Student: The target is a dynamin-like helical domain-containing protein from Helicobacter pylori, possibly just one domain of it. Its site is a largely helical, hydrophobic surface with some charged residues, and the binder is an 85-residue minibinder.

Target sequence: MILAKNPVTRPFALILQGLKPLLKDLLTLLPNIIASFFRNEEKERAKLENLIEVKVIPEVQYKLKKVLPGLFNECLENSLKGLKDRCELEITHKKQEIALAQKEKEKHLNDLENQKQILENKINALSDLEQQYLKD

Starting binder: SIYRELFSQVKSAKEFPKTLATVALAIRILAIIKAEYSDEPEIQAALERIIEEAKEEAREAGRRALGSERGEEYVERKLRIFARQ

Co-folded model of the target and the binder:
């Protein structure tokens, strides 16, 4: 359910989107080349194959080399930001839990100290009565 | 998709072979480039997705242009010959 927004799983989608302009350029270029191919003899087909190997493929590889590092850096930055944000939320949540637990502990300790004081007062009162009895 | 837009411009059965040849050649070029990235799974997957989408759109366009059985057979033959697929 949350997988579509997970930064770690997004590299494929970002790379796919980054490749679309390259695909569009390729599909725009090829029809002009193919048109001569359909009119032509075996010699024109060999010329087309050579043009593809010598010019088209290196051009596409060059464009990929220019685009890919930026796409990978963007994916990494998004992944790191997403991880950082989730860690910060987890730390904040844990700090709130600890603060609530500490507040509850302080309340219980105050209750125990009050009970101790009550018992000490009763013991002192009994000690006073004992001392009064012994006088006589 | 860009493939669907390209094939939608085909008005007749005579125009379909030229458009298919363009797409088949694009597939061949992309497959060659994909082989260069054998150690990069994300790039491989993205290029494979683009290639498979092109094949699916070509088959659909072939069915529309030449009928279901003849169209698919024609597309499969052209992909095998021109795109080496």

Tutor: All structures and binding effects here are computed; none of these binders has been made or measured.

Student: Binder E42, in helix 3, rests against target P11. Does the E42L variant outperform the starting design at binding?

Tutor: Yes, it is predicted to, and it becomes the current lead. L42 meets target F12 instead, and leucine probably suits that nonpolar neighbourhood better than a carboxylate does.

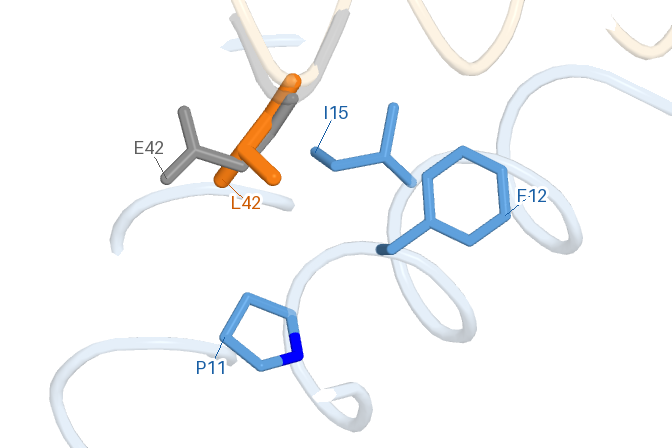
E42L beside target P11, F12 and I15, with the old side chain gray, the new one orange and target residues blue. Dashes in these pictures mark polar contacts in a single prediction; some don't hold up in repeat predictions, and the text doesn't count them.

Student: Binder A26 touches target L26, while binder Y37 lies against target L64 and L68. Does A26E with Y37H improve binding, or is it a liability?

Tutor: It's a large predicted liability, and no reliable binding arrangement emerges. A charge beside leucine and a more polar ring could both hurt, but their effects can't be separated.

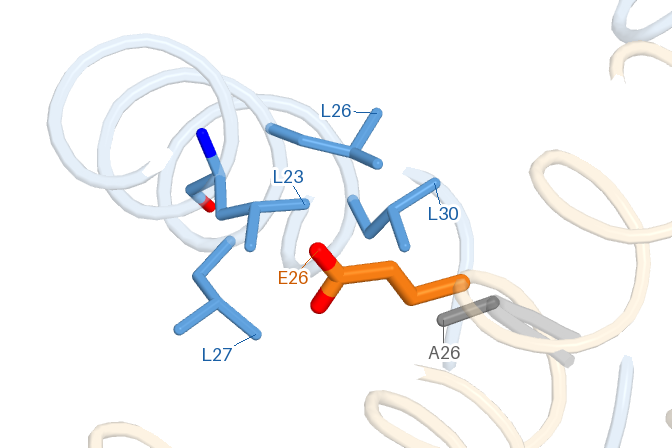
A26E among target L23, L26, L27 and L30.

Student: Binder I29 contacts target L26, L30, I52 and V56; binder I50 contacts target L16, L19 and L23. Is I29V with I50Y expected to enhance or reduce affinity?

Tutor: It is expected to enhance it, so both join E42L in the current lead. V29 meets target L26, V56 and I57. Y50 retains target L16 and L23 and hydrogen-bonds to the L16 backbone. Binder I2, L25 and I33 gain target K20, L48 and I57 respectively, while binder A46 loses target F12. The hydrogen bond may help, though the gain belongs to the pair.

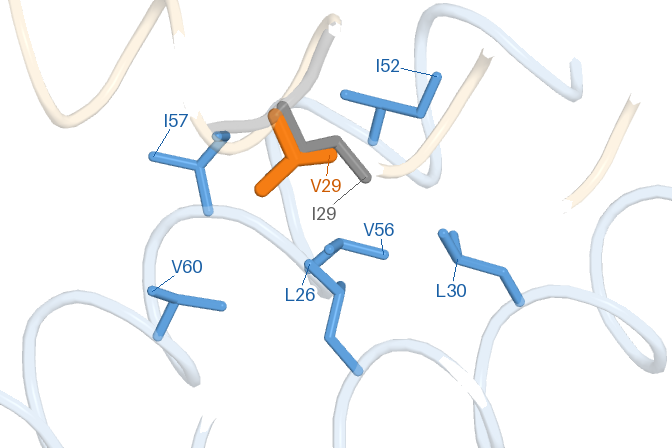
I29V with target L26, L30, I52, V56 and I57.

Student: Y50V replaces that tyrosine on target L16 and L23. Does this variant outperform the current lead?

Tutor: No, it is modelled to underperform. V50 reaches only target L23. Binder I2 loses target K20, although binder L42 and A46 gain contacts around target F12. Tyrosine's reach and hydroxyl probably both contribute.

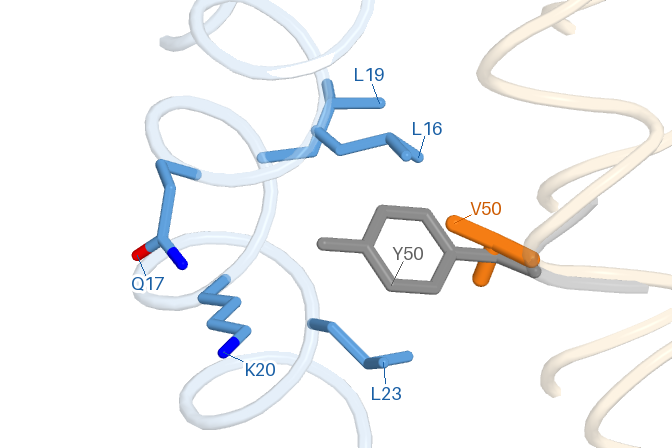
Y50V near target L16, L19, K20 and L23.

Student: Binder L42 sits on target F12. Does L42Y improve binding, or is it a liability?

Tutor: It's a severe liability in the predictions. Y42 only grazes target V8 and F72, and binder I43 loses target I15, though binder A46 regains target F12. The ring may be too bulky to settle where leucine does.

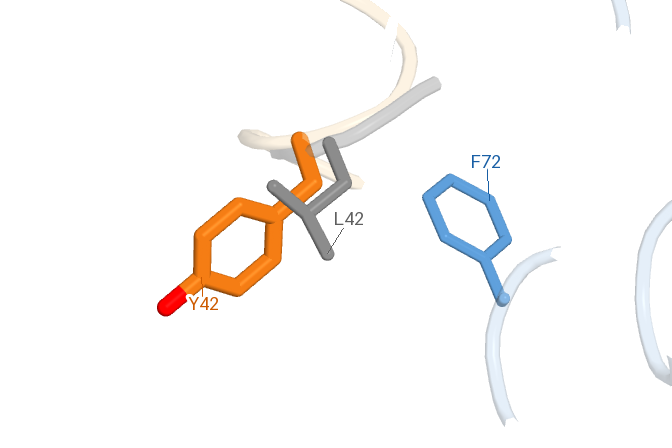
L42Y near target F72, with the old binder laid onto the new pose.

Student: Binder V29 touches target L26, V56 and I57, binder E40 skims target F72, and binder F82 meets target F37. Are V29L, E40W and F82L together expected to enhance or reduce affinity?

Tutor: They are expected to reduce it sharply, leaving the binder's placement uncertain. Crowding by the larger residues at 29 or 40 is plausible, as is the loss of aromatic packing at 82.

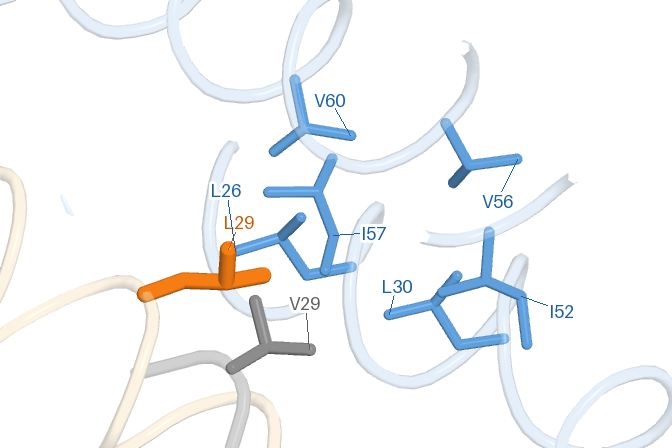
V29L amid target L26, I52, V56 and I57.

Student: Binder L25 nestles among target L30, I34, L48 and I52, and binder A45 touches target F12. Does L25Q with A45M outperform the current lead?

Tutor: No, it is predicted to underperform badly, with no dependable complex. Burying a polar amide among those hydrocarbons seems costly, although A45M may contribute.

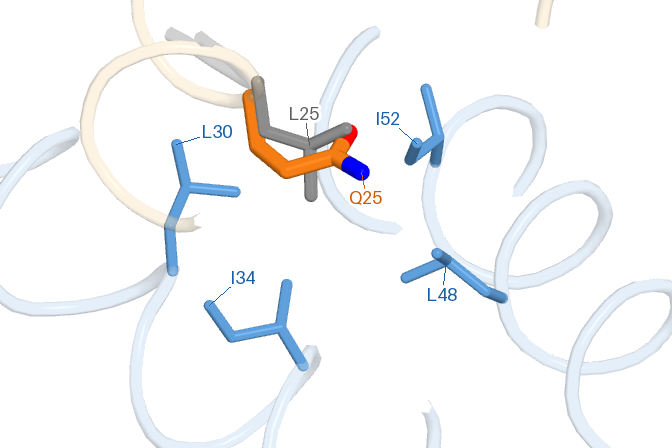
L25Q, overlaid on the earlier pose, with target L30, I34, L48 and I52.

Student: L25G changes that same leucine, and Y50V changes the tyrosine on target L16 and L23. Does the pair improve binding, or is it a liability?

Tutor: It's a major computed liability, without a trustworthy pose. Y50V alone costs less, which suggests that glycine adds damage, perhaps by emptying the pocket and loosening helix 2.

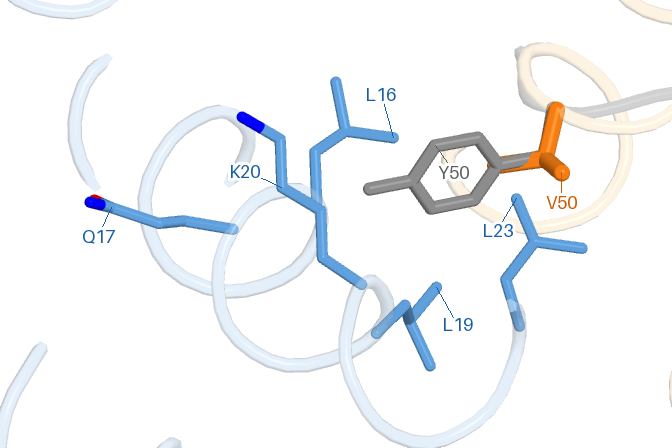
Y50V alongside target L16, L19 and L23.

Student: Binder I33 lies against target I57 and V60. Is I33R expected to be affinity-enhancing or affinity-reducing?

Tutor: It is expected to be strongly reducing. Its new contacts are uncertain, but a long, charged side chain probably fits poorly against those nonpolar residues.

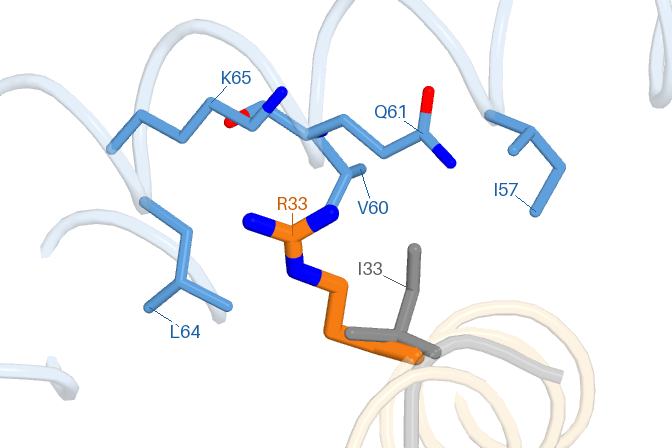
I33R, overlaid on the earlier pose, near target I57, V60, Q61 and L64.

Student: Back at the pocket of target L30, I34, L48 and I52, does L25M outperform the current lead?

Tutor: No, its predicted binding is far worse. M25 keeps only target I34 and I52, and the binder shifts. Binder R28 loses its salt bridge to target E49, and binder K18 and Y37 leave target F38 and L68. Methionine is hydrophobic too, so shape apparently matters here.

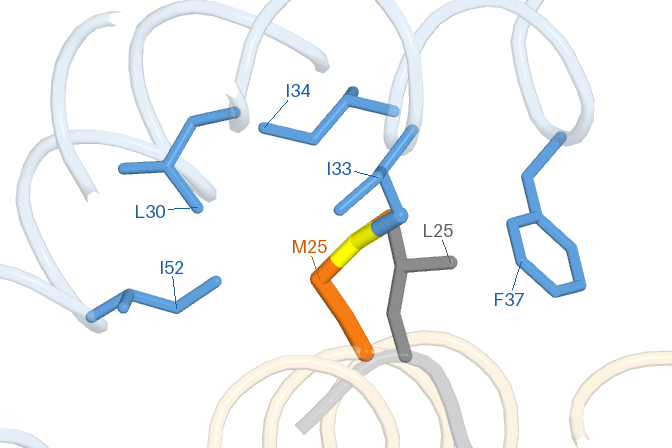
L25M with target L30, I34 and I52, the old binder laid onto the new pose.

Student: Binder E36 hydrogen-bonds to target Q61, binder L42 touches target F12, and binder I43 contacts target I15, L68 and F72. Do E36L, L42I and I43S improve binding, or are they a liability?

Tutor: Together they're a heavy predicted liability, and the binder finds no clear seat. Small, polar serine may leave the hydrophobic cluster unfilled, but the other mutations could share the blame.

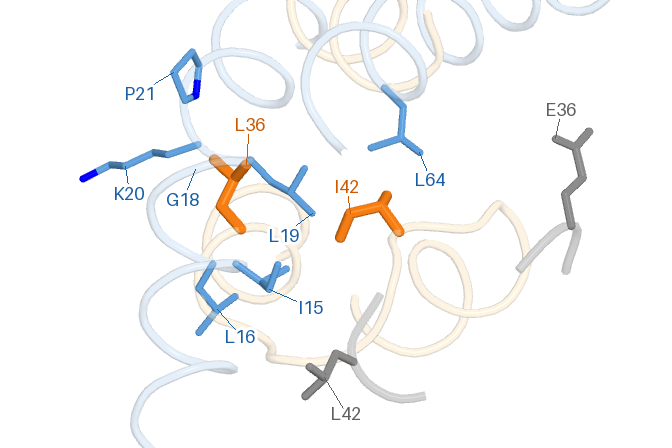
L42I and E36L, overlaid on the earlier pose, with target I15, L16, L19 and L64.

Student: Binder R28 forms that salt bridge with target E49. Is R28V expected to enhance or reduce affinity?

Tutor: A large reduction is expected, with no convincing pose. Valine has neither the charge nor the length for the bridge, which likely explains it.

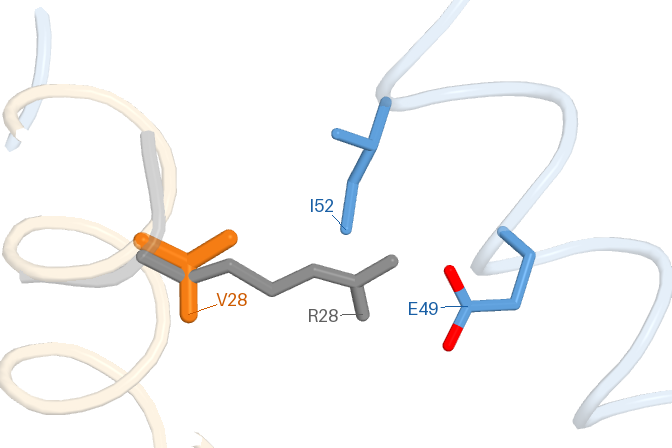
R28V, overlaid on the earlier pose, beside target E49 and I52.

Student: In helix 1, binder I2 touches target K20, L23, K24 and L27. Does I2E outperform the current lead?

Tutor: No, it is modelled to fall far short, and its placement is unresolved. Nearby lysines might seem to invite glutamate, but this position probably needs nonpolar packing against the leucines and the lysines' carbon chains.

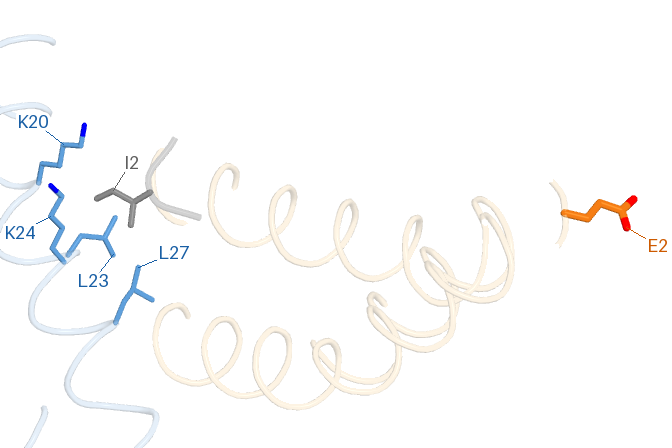
I2E, overlaid on the earlier pose, among target K20, L23, K24 and L27.

Student: R28M puts another long side chain in place of the arginine paired with target E49. Does it improve binding, or is it a liability?

Tutor: It's a serious predicted liability, with no reliable contacts to inspect. Length without positive charge appears insufficient.

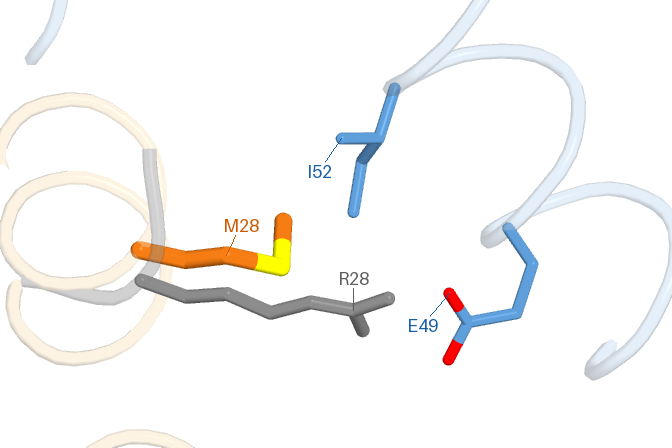
R28M, overlaid on the earlier pose, near target E49 and I52.

Student: Binder V29 contacts target L26, V56 and I57, binder A46 touches target L16, and binder R49 lies on target F12 and L16. Are V29A, A46S and R49Y expected to enhance or reduce affinity?

Tutor: They are expected to reduce it greatly. A29 retains only target L26, S46 meets target I15 and L16, and Y49 keeps arginine's partners. Alanine may be too small, though this variant doesn't isolate it.

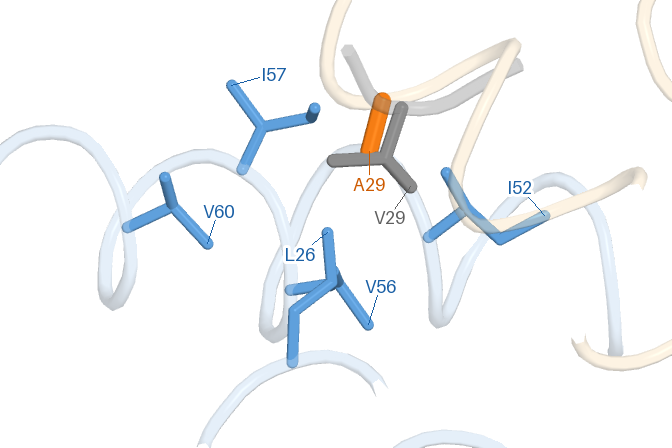
V29A with target L26, V56 and I57.

Student: R28Q alters the partner of target E49, and Y50I the partner of target L16 and L23. Does this variant outperform the current lead?

Tutor: No, it is predicted to trail by a wide margin, without a well-defined complex. Glutamine can't form a salt bridge and isoleucine lacks a hydroxyl, so both polar links are presumably gone.

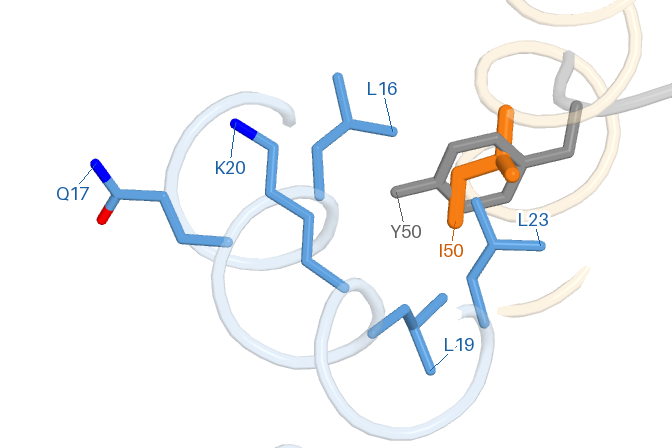
Y50I beside target L16, L19, K20 and L23.

Student: Binder L25 contacts target L30, I34, L48 and I52, binder E36 bonds to target Q61, and binder Y37 covers target L64 and L68. Do L25V, E36R and Y37M improve binding, or are they a liability?

Tutor: They improve predicted binding, and all enter the current lead. V25 keeps target L30, I34 and I52, R36 forms a salt bridge with target E53, and M37 touches target L64. Binder E40 settles against target F72, while binder F82 leaves target F37. The new bridge may outweigh the lost packing, but no single mutation can take the credit.

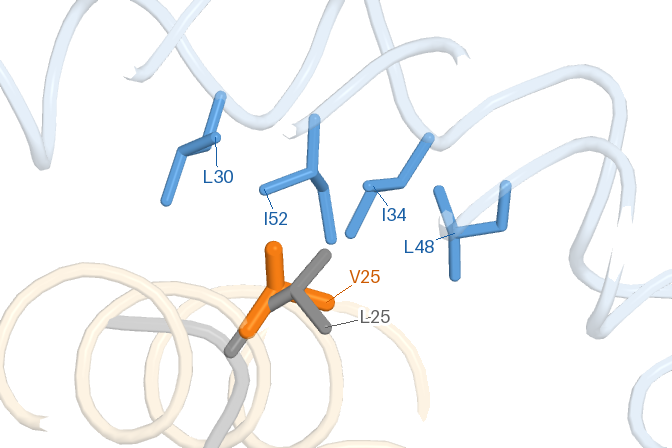
L25V among target L30, I34, L48 and I52.

Student: Binder K18 leans on target F38, and binder R36 now pairs with target E53. Is K18E with R36F expected to enhance or reduce affinity?

Tutor: A steep reduction is expected, and the pose is in doubt. Phenylalanine can't keep the salt bridge, and reversing the charge at 18 may also hurt.

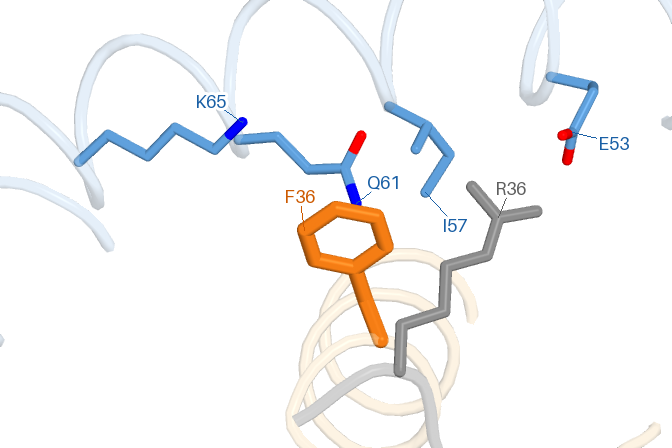
R36F, overlaid on the earlier pose, with target E53, I57, Q61 and K65.

Student: Binder V25 touches target L30, I34 and I52, binder Y50 holds target L16 and L23, and binder F82 now meets target E41 and L48. Does the variant with V25F, Y50A and F82D outperform the current lead?

Tutor: No, it is predicted to underperform severely, with no credible arrangement. Phenylalanine may overfill the pocket, alanine gives up tyrosine's reach, and aspartate could repel target E41.

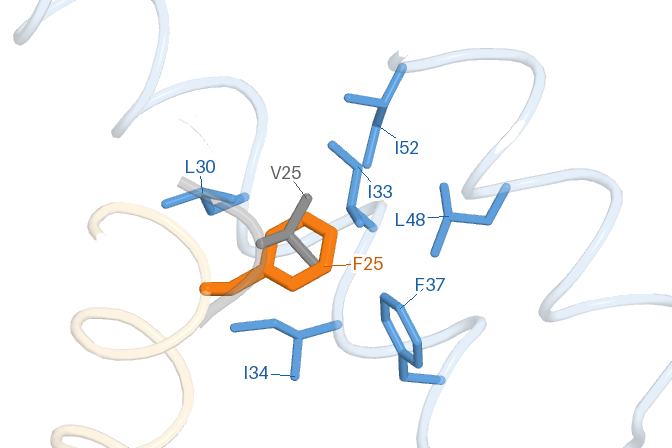
V25F amid target L30, I34, L48 and I52.

Student: Which design comes out best overall?

Tutor: The one carrying L25V, I29V, E36R, Y37M, E42L and I50Y. It is predicted to bind far better than the start, with a confidently modelled interface.

Its sequence: SIYRELFSQVKSAKEFPKTLATVAVAIRVLAIIKARMSDEPLIQAALERYIEEAKEEAREAGRRALGSERGEEYVERKLRIFARQ

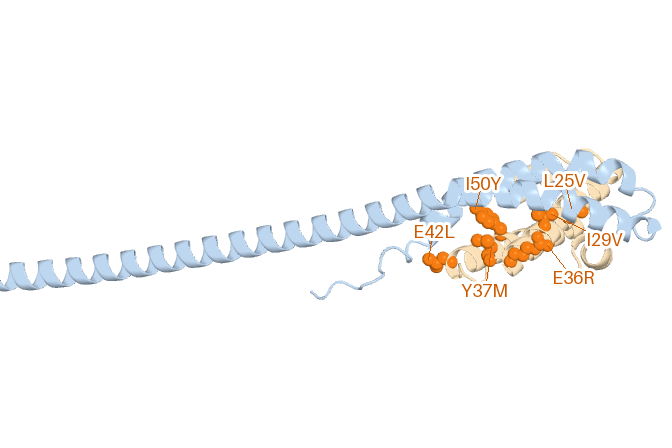
The final complex, with the target pale blue, the binder pale orange and side chains that differ from the start as orange spheres.

Student: So what does this target want from a binder?

Tutor: The predictions favor a closely fitted hydrophobic face: binder I2 against target L23 and L27, and compact, branched side chains at binder 25, 29 and 33 along target L26, L30, I34, I52, I57 and V60. In helix 3, they favor leucine at 42 near target F12 and I15, with binder I43 retained against target L68 and F72.

They also favor specific polar links: binder Y50 to the target L16 backbone, and arginines at binder 28 and 36 facing target E49 and E53. Single mutations support I2, R28, I33, L42 and Y50 in the binder, whereas its V25, V29, R36 and M37 succeed only in combinations.

The predictions argue against putting charge at binder 2 or 33, neutralizing 28, shrinking 50, and placing methionine at 25 or tyrosine at 42. Less certainly, they disfavor polar, tiny or aromatic residues at 25.